Minibinder replacements against a Gammaproteobacteria adhesin

Target adhesin: MPPDYRGQVSYKDGVEVPHGTKGSVRPDFCNGTTCSIEVKNYDIGKYADNLINNISKQAIERQKHLPNGMQQQVRIDVRGQHLSALQEFKIIRGIVQKSNGIIKREHIRFITK

Starting binder: SRARLDRLRRQFARYQRQFDRQEERYGRLFGPGSEEFRKGFDEFDEENGFEEFSREFERLEREARQ

Structure prediction before any mutation:
């Protein structure tokens, strides 16, 4: 992560709140402009639809509580898996579409190393 | 054949460019998080046949591996 990211800051109604605050959200890492979400290494070939739906639903809910203009990035762990260019695009497309554009294509990263 | 796979790869590149343009356009028009953003993509998908393209492309890639 870039050095200006802070781990596990909680947000509610657009402001930083104490950890454990009811109704708050806690992205894995945030800086002043972007929150990054770490996604576990699941078998993408079998569970792509579930992955897309879960990422998108959570992003929509998180955006309600993040500061206005805060962007969301997702880092999807696929180490040890093979993804074709079409599979990759289908997942990207699904996330962008089902998150209602909250997660942009440029903010979807597949972690292969 | 090589020619058929090359044609599908060019069509895939077109789908990717169209997707990027629609993401930018609908992001400007509706802002992130709006249902109108999703609805715009749903209409675009129905008009462009991506699911049918996707099936054909996957089938041809499997054949090329064998």
């Amino acid at each position: 992560m870039p050095p200006d990211y802070r781990g596990q800051v909680s947000y509610k109604d657009g402001v930083e709140v104490p950890h454990g605050t009811k109704g708050s959200v806690r992205p894995d890492f945030c800086n002043g402009t972007t929150c990054s979400i770490e996604v576990k290494n699941y078998d993408i070939g079998k569970y792509a639809d579930n992955l897309i739906n879960n990422i998108s639903k959570q992003a929509i809910e998180r955006q309600k509580h993040l500061p206005n203009g805060m962007q969301q990035q997702v880092r999807i762990d696929v180490r040890g898996q093979h993804l074709s260019a079409l599979q990759e695009f289908k997942i990207i497309r699904g996330i962008v579409q089902k998150s209602n554009g909250i997660i942009k294509r440029e903010h979807i990263r597949f972690i292969t190393k | 054949s090589r020619a058929r796979l090359d044609r599908l790869r060019r069509q895939f590149a077109r789908y990717q460019r169209q997707f990027d343009r629609q993401e930018e356009r609908y992001g400007r028009l509706f802002g992130p998080g709006s249902e109108e953003f999703r609805k715009g993509f749903d209409e675009f998908d129905e008009e462009n046949g991506f699911e049918e393209f996707s099936r054909e492309f996957e089938r041809l890639e499997r054949e090329a591996r064998q």

Nothing here has been measured: every structure and every effect on binding is a model's prediction.

Mutant 1. F19Y and P32E alter the starting binder, the first incumbent. Phe19, in helix 1, rests against the target's Phe89, Arg93 and Val96, while Pro32, in a loop, grazes the target's Asn100, Gly101 and Ile102. The pair is predicted to diminish binding greatly and is dropped. No reliable arrangement of the complex emerges, so the new contacts are unknown. A hydroxyl may be costly in Phe19's largely nonpolar surroundings, but the loop replacement could also contribute.

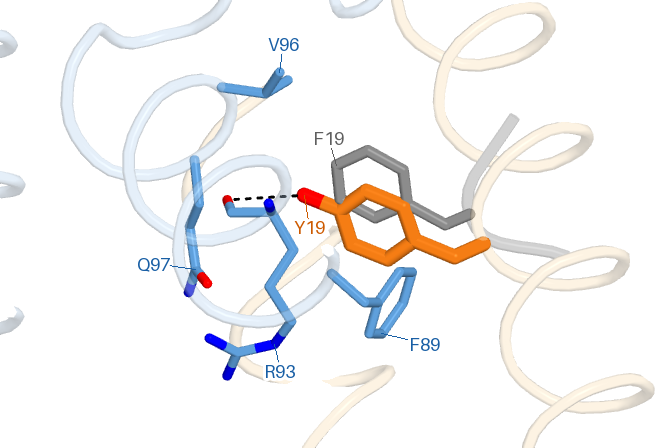
F19Y beside the target's Phe89, Arg93, Val96 and Gln97, with the old side chain gray, the new one orange and target residues blue. Here and below, any dashes link polar atoms that lie close in one sampled model; only those that persist from model to model count as bonds in the text.

Mutant 2. F57L replaces a helix 3 ring that leans on the target's Leu86. It is predicted to boost binding, and this mutant becomes the incumbent. Leu57 keeps that contact, and the binder's Tyr15 now lies against the target's Phe89 and Arg93, hydrogen bonding to the latter. The smaller hydrophobic side chain may let the helices settle better onto the target.

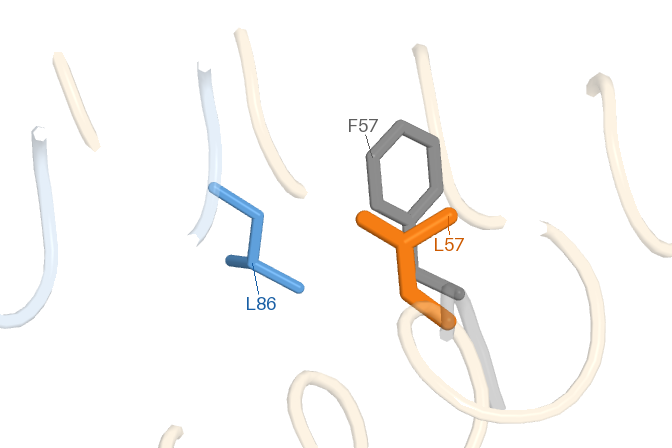
F57L next to the target's Leu86.

Mutant 3. F19R, F41W and E51D touch all three helices. Phe19 covers the target's Phe89, Arg93 and Val96, Phe41 meets its Gln97, and Glu51 forms a salt bridge with its Arg93. Together they are predicted to destabilize the complex severely, and the incumbent stays. The model cannot place this binder with confidence. Arg19 is a plausible cause, since it would put a positive charge on a hydrophobic patch beside another arginine, though its effect is not isolated.

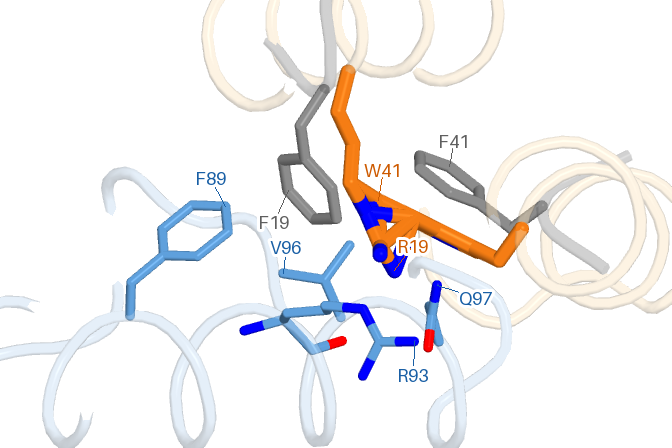
F19R and F41W, overlaid on the incumbent's pose, with the target's Phe89, Arg93, Val96 and Gln97.

Mutant 4. R38G and D42E both fall in helix 2, where Arg38 hydrogen bonds to the target's Asn100 and Asp42 has no lasting target contact. The combination is predicted to be helpful, and both replacements are carried forward. Gly38 only skims the target's Gln97 and Asn100, Glu42 brushes Gln97, and the binder's Asp45 loses a hydrogen bond to Gln97. These contacts do not explain the gain. Removing a positive charge might suit a target face rich in lysine and arginine.

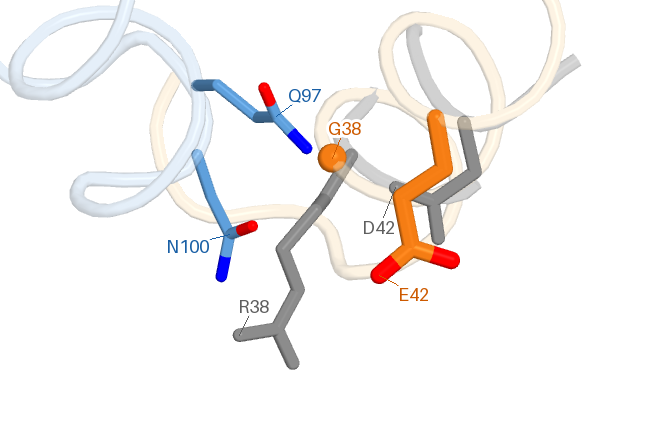
R38G and D42E near the target's Gln97 and Asn100.

Mutant 5. E42D, D45R and L57I replace Glu42, which brushes the target's Gln97; Asp45, which pairs with its Arg93; and Leu57, which contacts its Leu86. This set is predicted to diminish binding and is not kept. Asp42 gains a hydrogen bond to Gln97 and Ile57 still meets Leu86, but Arg45 now lies against Arg93. Turning an attraction into a repulsion probably outweighs the added contacts.

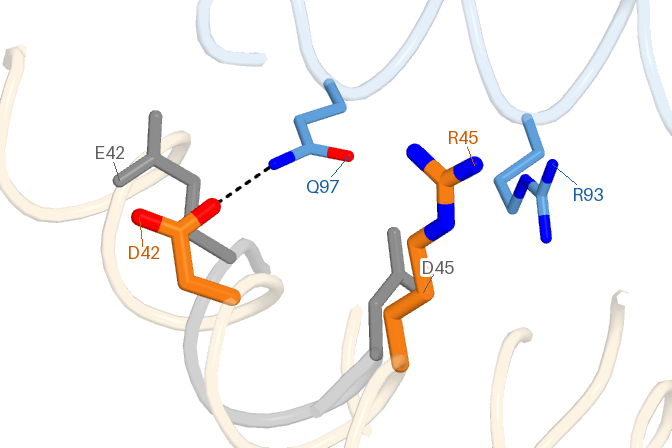
D45R and E42D with the target's Arg93 and Gln97.

Mutant 6. P32K, E35D and E42M involve the loop and helix 2. In the incumbent, Pro32 lies against the target's Ile102, while Glu35 and Glu42 lightly touch its Asn100 and Gln97, respectively. The replacements are predicted to be harmful, so the incumbent stands. Each new residue keeps much the same contact. Elsewhere, the binder's Phe50 gains contact with the target's Phe89, and Tyr15 loses its packing against the target's Arg93. The contacts offer no clear cause, although the added net positive charge may matter.

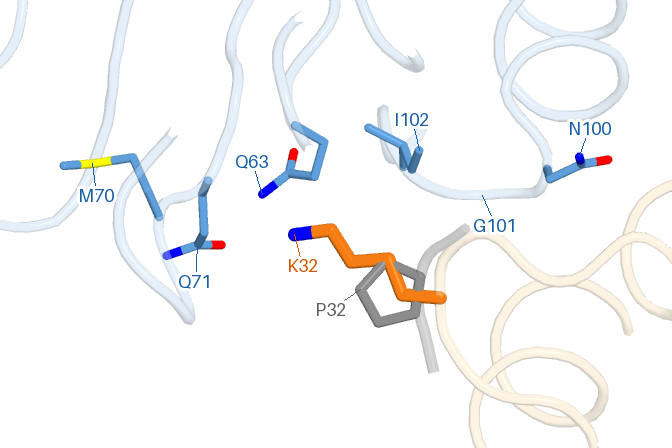
P32K among the target's Gln63, Met70, Gln71, Asn100, Gly101 and Ile102.

Mutant 7. E23M and F41M introduce methionines. Glu23, in helix 1, lies along the target's Val96 and Lys104 and hydrogen bonds to the backbone of its Arg105; Phe41 rests on its Gln97. Predicted binding is essentially unchanged, and the mutant is set aside. Met23 loses the hydrogen bond but touches all three target residues, while the backbone of Met41 hydrogen bonds to Gln97. Nonpolar contact may compensate for the lost polar one at position 23.

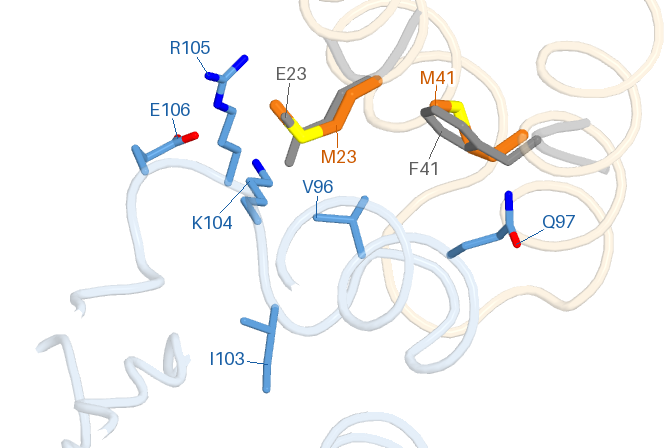
E23M and F41M with the target's Val96, Gln97, Ile103, Lys104, Arg105 and Glu106.

Mutant 8. F41M returns, now with E24R and D45N. Glu24 makes no persistent target contact, Phe41 meets the target's Gln97, and Asp45 is salt-bridged to its Arg93. The model predicts that the trio stabilizes the complex, and all three enter the incumbent. Arg24 stays clear of the target, Met41 rests on Gln97, and Asn45 lies against Arg93. The binder's Glu42 also settles against Gln97, and Phe50 against the target's Phe89. A closer fit may be responsible, though no single replacement can be credited. The salt bridge from position 45 appears dispensable.

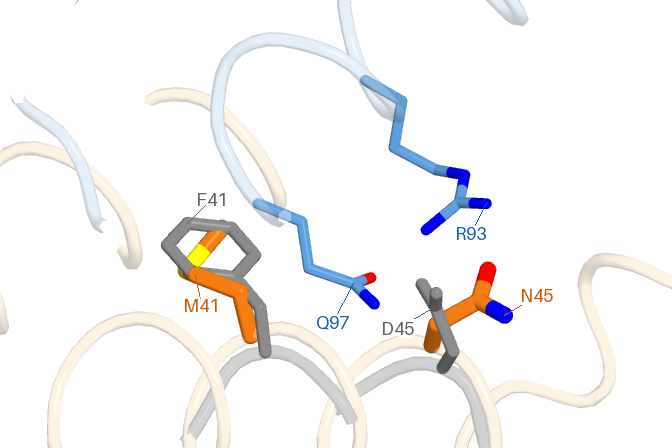
D45N and F41M beside the target's Arg93 and Gln97.

Mutant 9. P32A removes the loop proline that grazes the target's Asn100, Gly101 and Ile102, and E43R reverses a helix 2 charge with no regular target partner. They are predicted to be harmless but bring no gain, so neither is retained. Ala32 makes the same light contacts and Arg43 stays off the target. The loop seems not to need proline's rigidity.

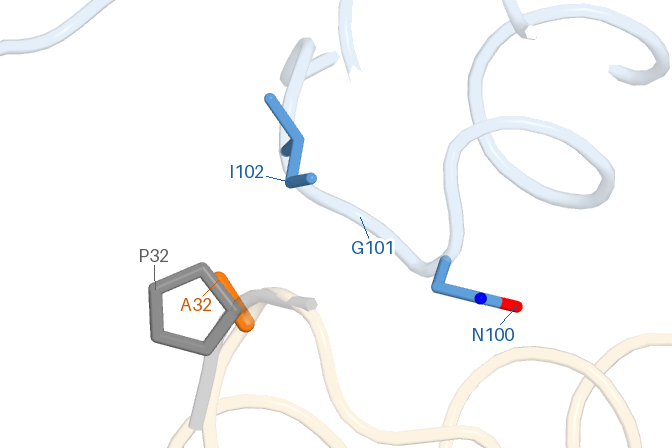
P32A near the target's Asn100, Gly101 and Ile102.

Mutant 10. F12W, Q16L and G31L come together. In helix 1, Phe12 contacts the target's Ala85, Leu86 and Phe89, and Gln16 lies against Phe89 while hydrogen bonding to the target's Arg105. Gly31, in the loop, just reaches the target's Asn100. Binding is predicted to diminish sharply, and the incumbent remains. Trp12 loses Phe89, Leu16 keeps Phe89 but cannot make the hydrogen bond, and Leu31 has no stable target contact. The larger ring may fit poorly, or the loop may need glycine's flexibility.

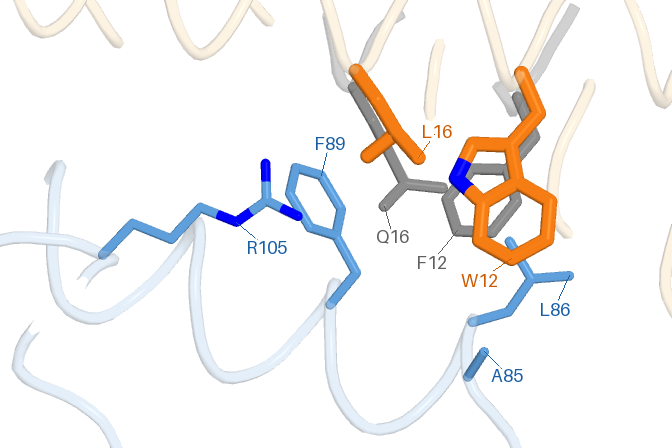
F12W and Q16L with the target's Ala85, Leu86, Phe89 and Arg105.

Mutant 11. E23R reverses the charge of a residue that touches the target's Val96 and hydrogen bonds to the backbone of its Arg105. It is predicted to be neutral and is not adopted. Arg23 lies along Arg105 and forms a salt bridge with the target's Glu106. The binder's Tyr15 gains a hydrogen bond to the target's Arg93, while Gln16 loses its bond to Arg105. Long side chains of differing chemistry apparently find comparable contacts here.

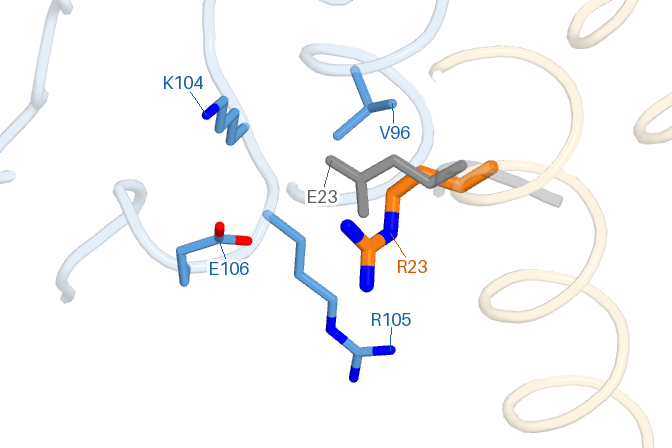
E23R among the target's Val96, Lys104, Arg105 and Glu106.

Mutant 12. E35P, K39R and S54A replace Glu35, which skims the target's Asn100; Lys39, which has no consistent target contact; and Ser54, which meets the target's Leu86 from helix 3. The predicted effect on binding is negligible, leaving the incumbent in place. The new residues reproduce these contacts, and the binder's Phe50 also reaches Leu86. A small side chain probably suffices at position 54, with or without a hydroxyl.

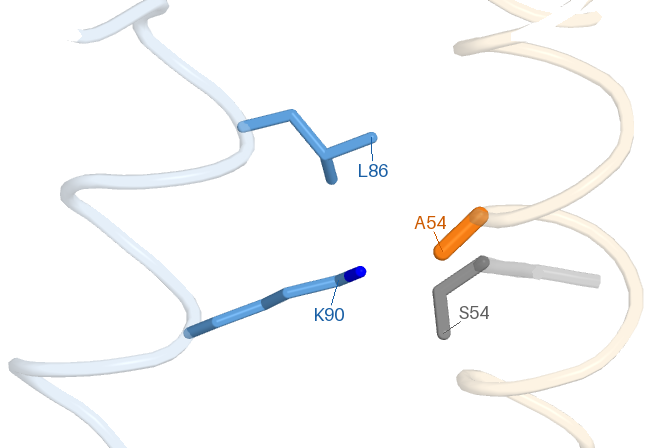
S54A beside the target's Leu86 and Lys90.

Mutant 13. F19Y is now paired with G33M. Phe19 sits against the target's Phe89, Arg93 and Val96, and Gly33, in the loop, shares a backbone hydrogen bond with its Asn100. The pair is predicted to be very harmful and is discarded. Tyr19 leaves Val96 and hydrogen bonds to the target's Gln97. Met33 keeps the backbone bond and adds contact with the target's Gln63 and Ile102. The binder's Glu23 also loses Val96, and its backbone bond to the target's Arg105 gives way to a salt bridge. Both mutants containing Tyr19 fare badly, suggesting that the hydroxyl disturbs the hydrophobic fit, although each also alters the loop.

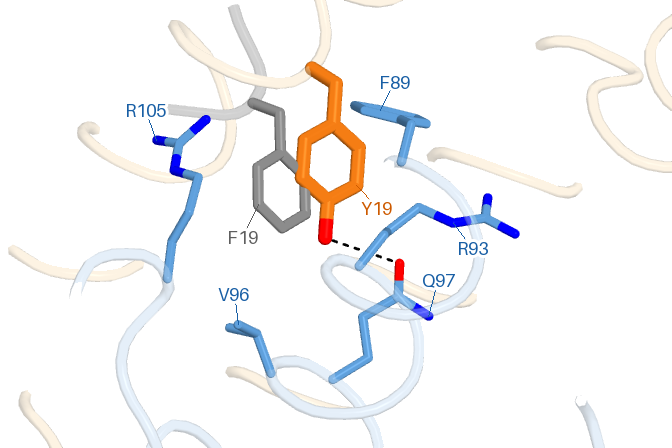
F19Y with the target's Phe89, Arg93, Val96, Gln97 and Arg105.

Mutant 14. Y15M and M41S replace Tyr15, which lies across the target's Phe89 and Arg93 from helix 1, and Met41, which rests on its Gln97. They are predicted to destabilize the complex markedly, and neither is kept. Ser41 still meets Gln97, but Met15 scarcely reaches Phe89. The binder also loses Glu42's contact with Gln97, Gln16's hydrogen bond to the target's Arg105 and Glu51's salt bridge with Arg93. Losing the broad aromatic surface may loosen the interface, as may the shorter side chain at position 41.

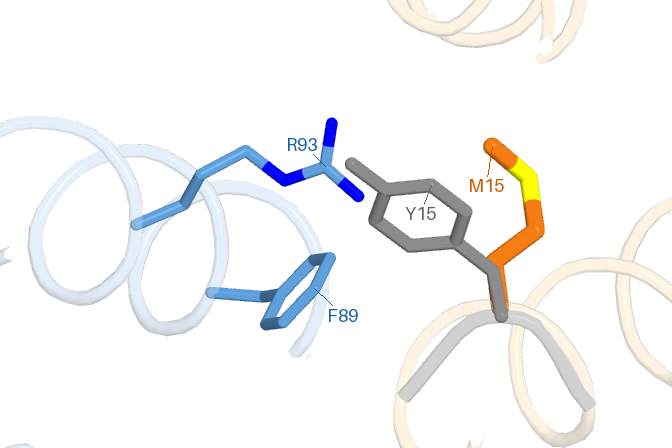
Y15M next to the target's Phe89 and Arg93.

Mutant 15. R65Y changes a residue at the end of helix 3 that has no sustained contact with the target. The replacement is predicted to be harmless, without benefit, and the incumbent holds. Tyr65 does not engage the target either, which probably explains why its chemistry matters so little.

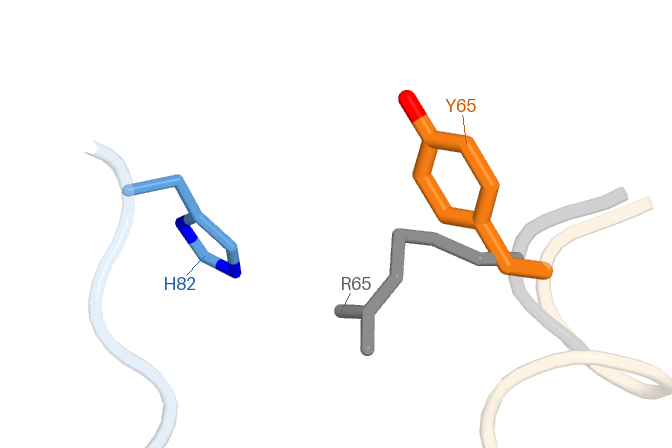
R65Y with the target's His82.

Mutant 16. E23N, E35D and E58K each replace a glutamate. Glu23 touches the target's Val96 and the backbone of its Arg105, and Glu35 skims its Asn100. Glu58, in helix 3, lies against the target's Leu86 and forms a salt bridge with its Lys90. A large drop in binding is predicted, so the incumbent stays. Asn23 only grazes Val96 and Arg105, Asp35 still skims Asn100, and Lys58 hardly touches Leu86. Asparagine may be too short for position 23, and lysine at 58 gives up the salt bridge and may repel Lys90.

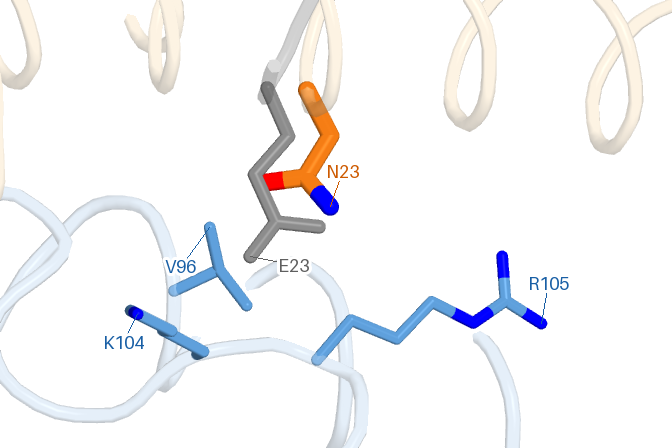
E23N near the target's Val96, Lys104 and Arg105.

The best design overall is mutant 8, which carries E24R, R38G, F41M, D42E, D45N and F57L. It is predicted to bind far better than the starting binder, with a confidently modelled interface.

Final binder: SRARLDRLRRQFARYQRQFDRQERRYGRLFGPGSEEFGKGMEEFNEENGFEEFSRELERLEREARQ

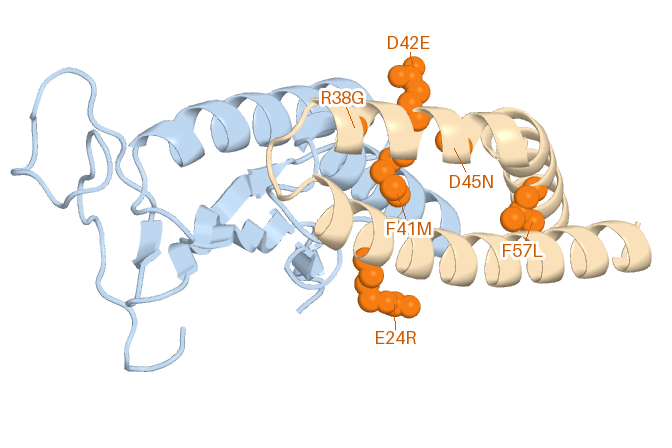
The final complex, with the target pale blue, the binder pale orange and side chains that differ from the start as orange spheres.

The predictions favor a binder that covers the target's helical face at Leu86, Phe89, Arg93 and Val96 with aromatic side chains: Phe12, Tyr15, Phe19, Phe37 and Phe50. Phe37 and Phe50 are never varied, so their role rests on contacts alone. Beside the target's Leu86, leucine is preferred to phenylalanine at binder position 57, and a small residue serves at 54. The target's Gln97 is well accommodated by the binder's Met41 and Glu42.

Around this core, the modelled interface pairs binder acids with target bases: Asp20 with Arg105, Glu51 with Arg93 and Glu58 with Lys90. Binder position 23 accepts a long side chain of either charge or none, position 45 accepts neutral asparagine, and Gly33 holds the target's Asn100 through its backbone.

The predictions argue against tyrosine or arginine at binder position 19, tryptophan at 12, losing the ring at 15, a short side chain at 23, and positive charges at 45 or 58, facing the target's Arg93 and Lys90. Each warning comes from mutants with several replacements, so it is an inference about the likely cause.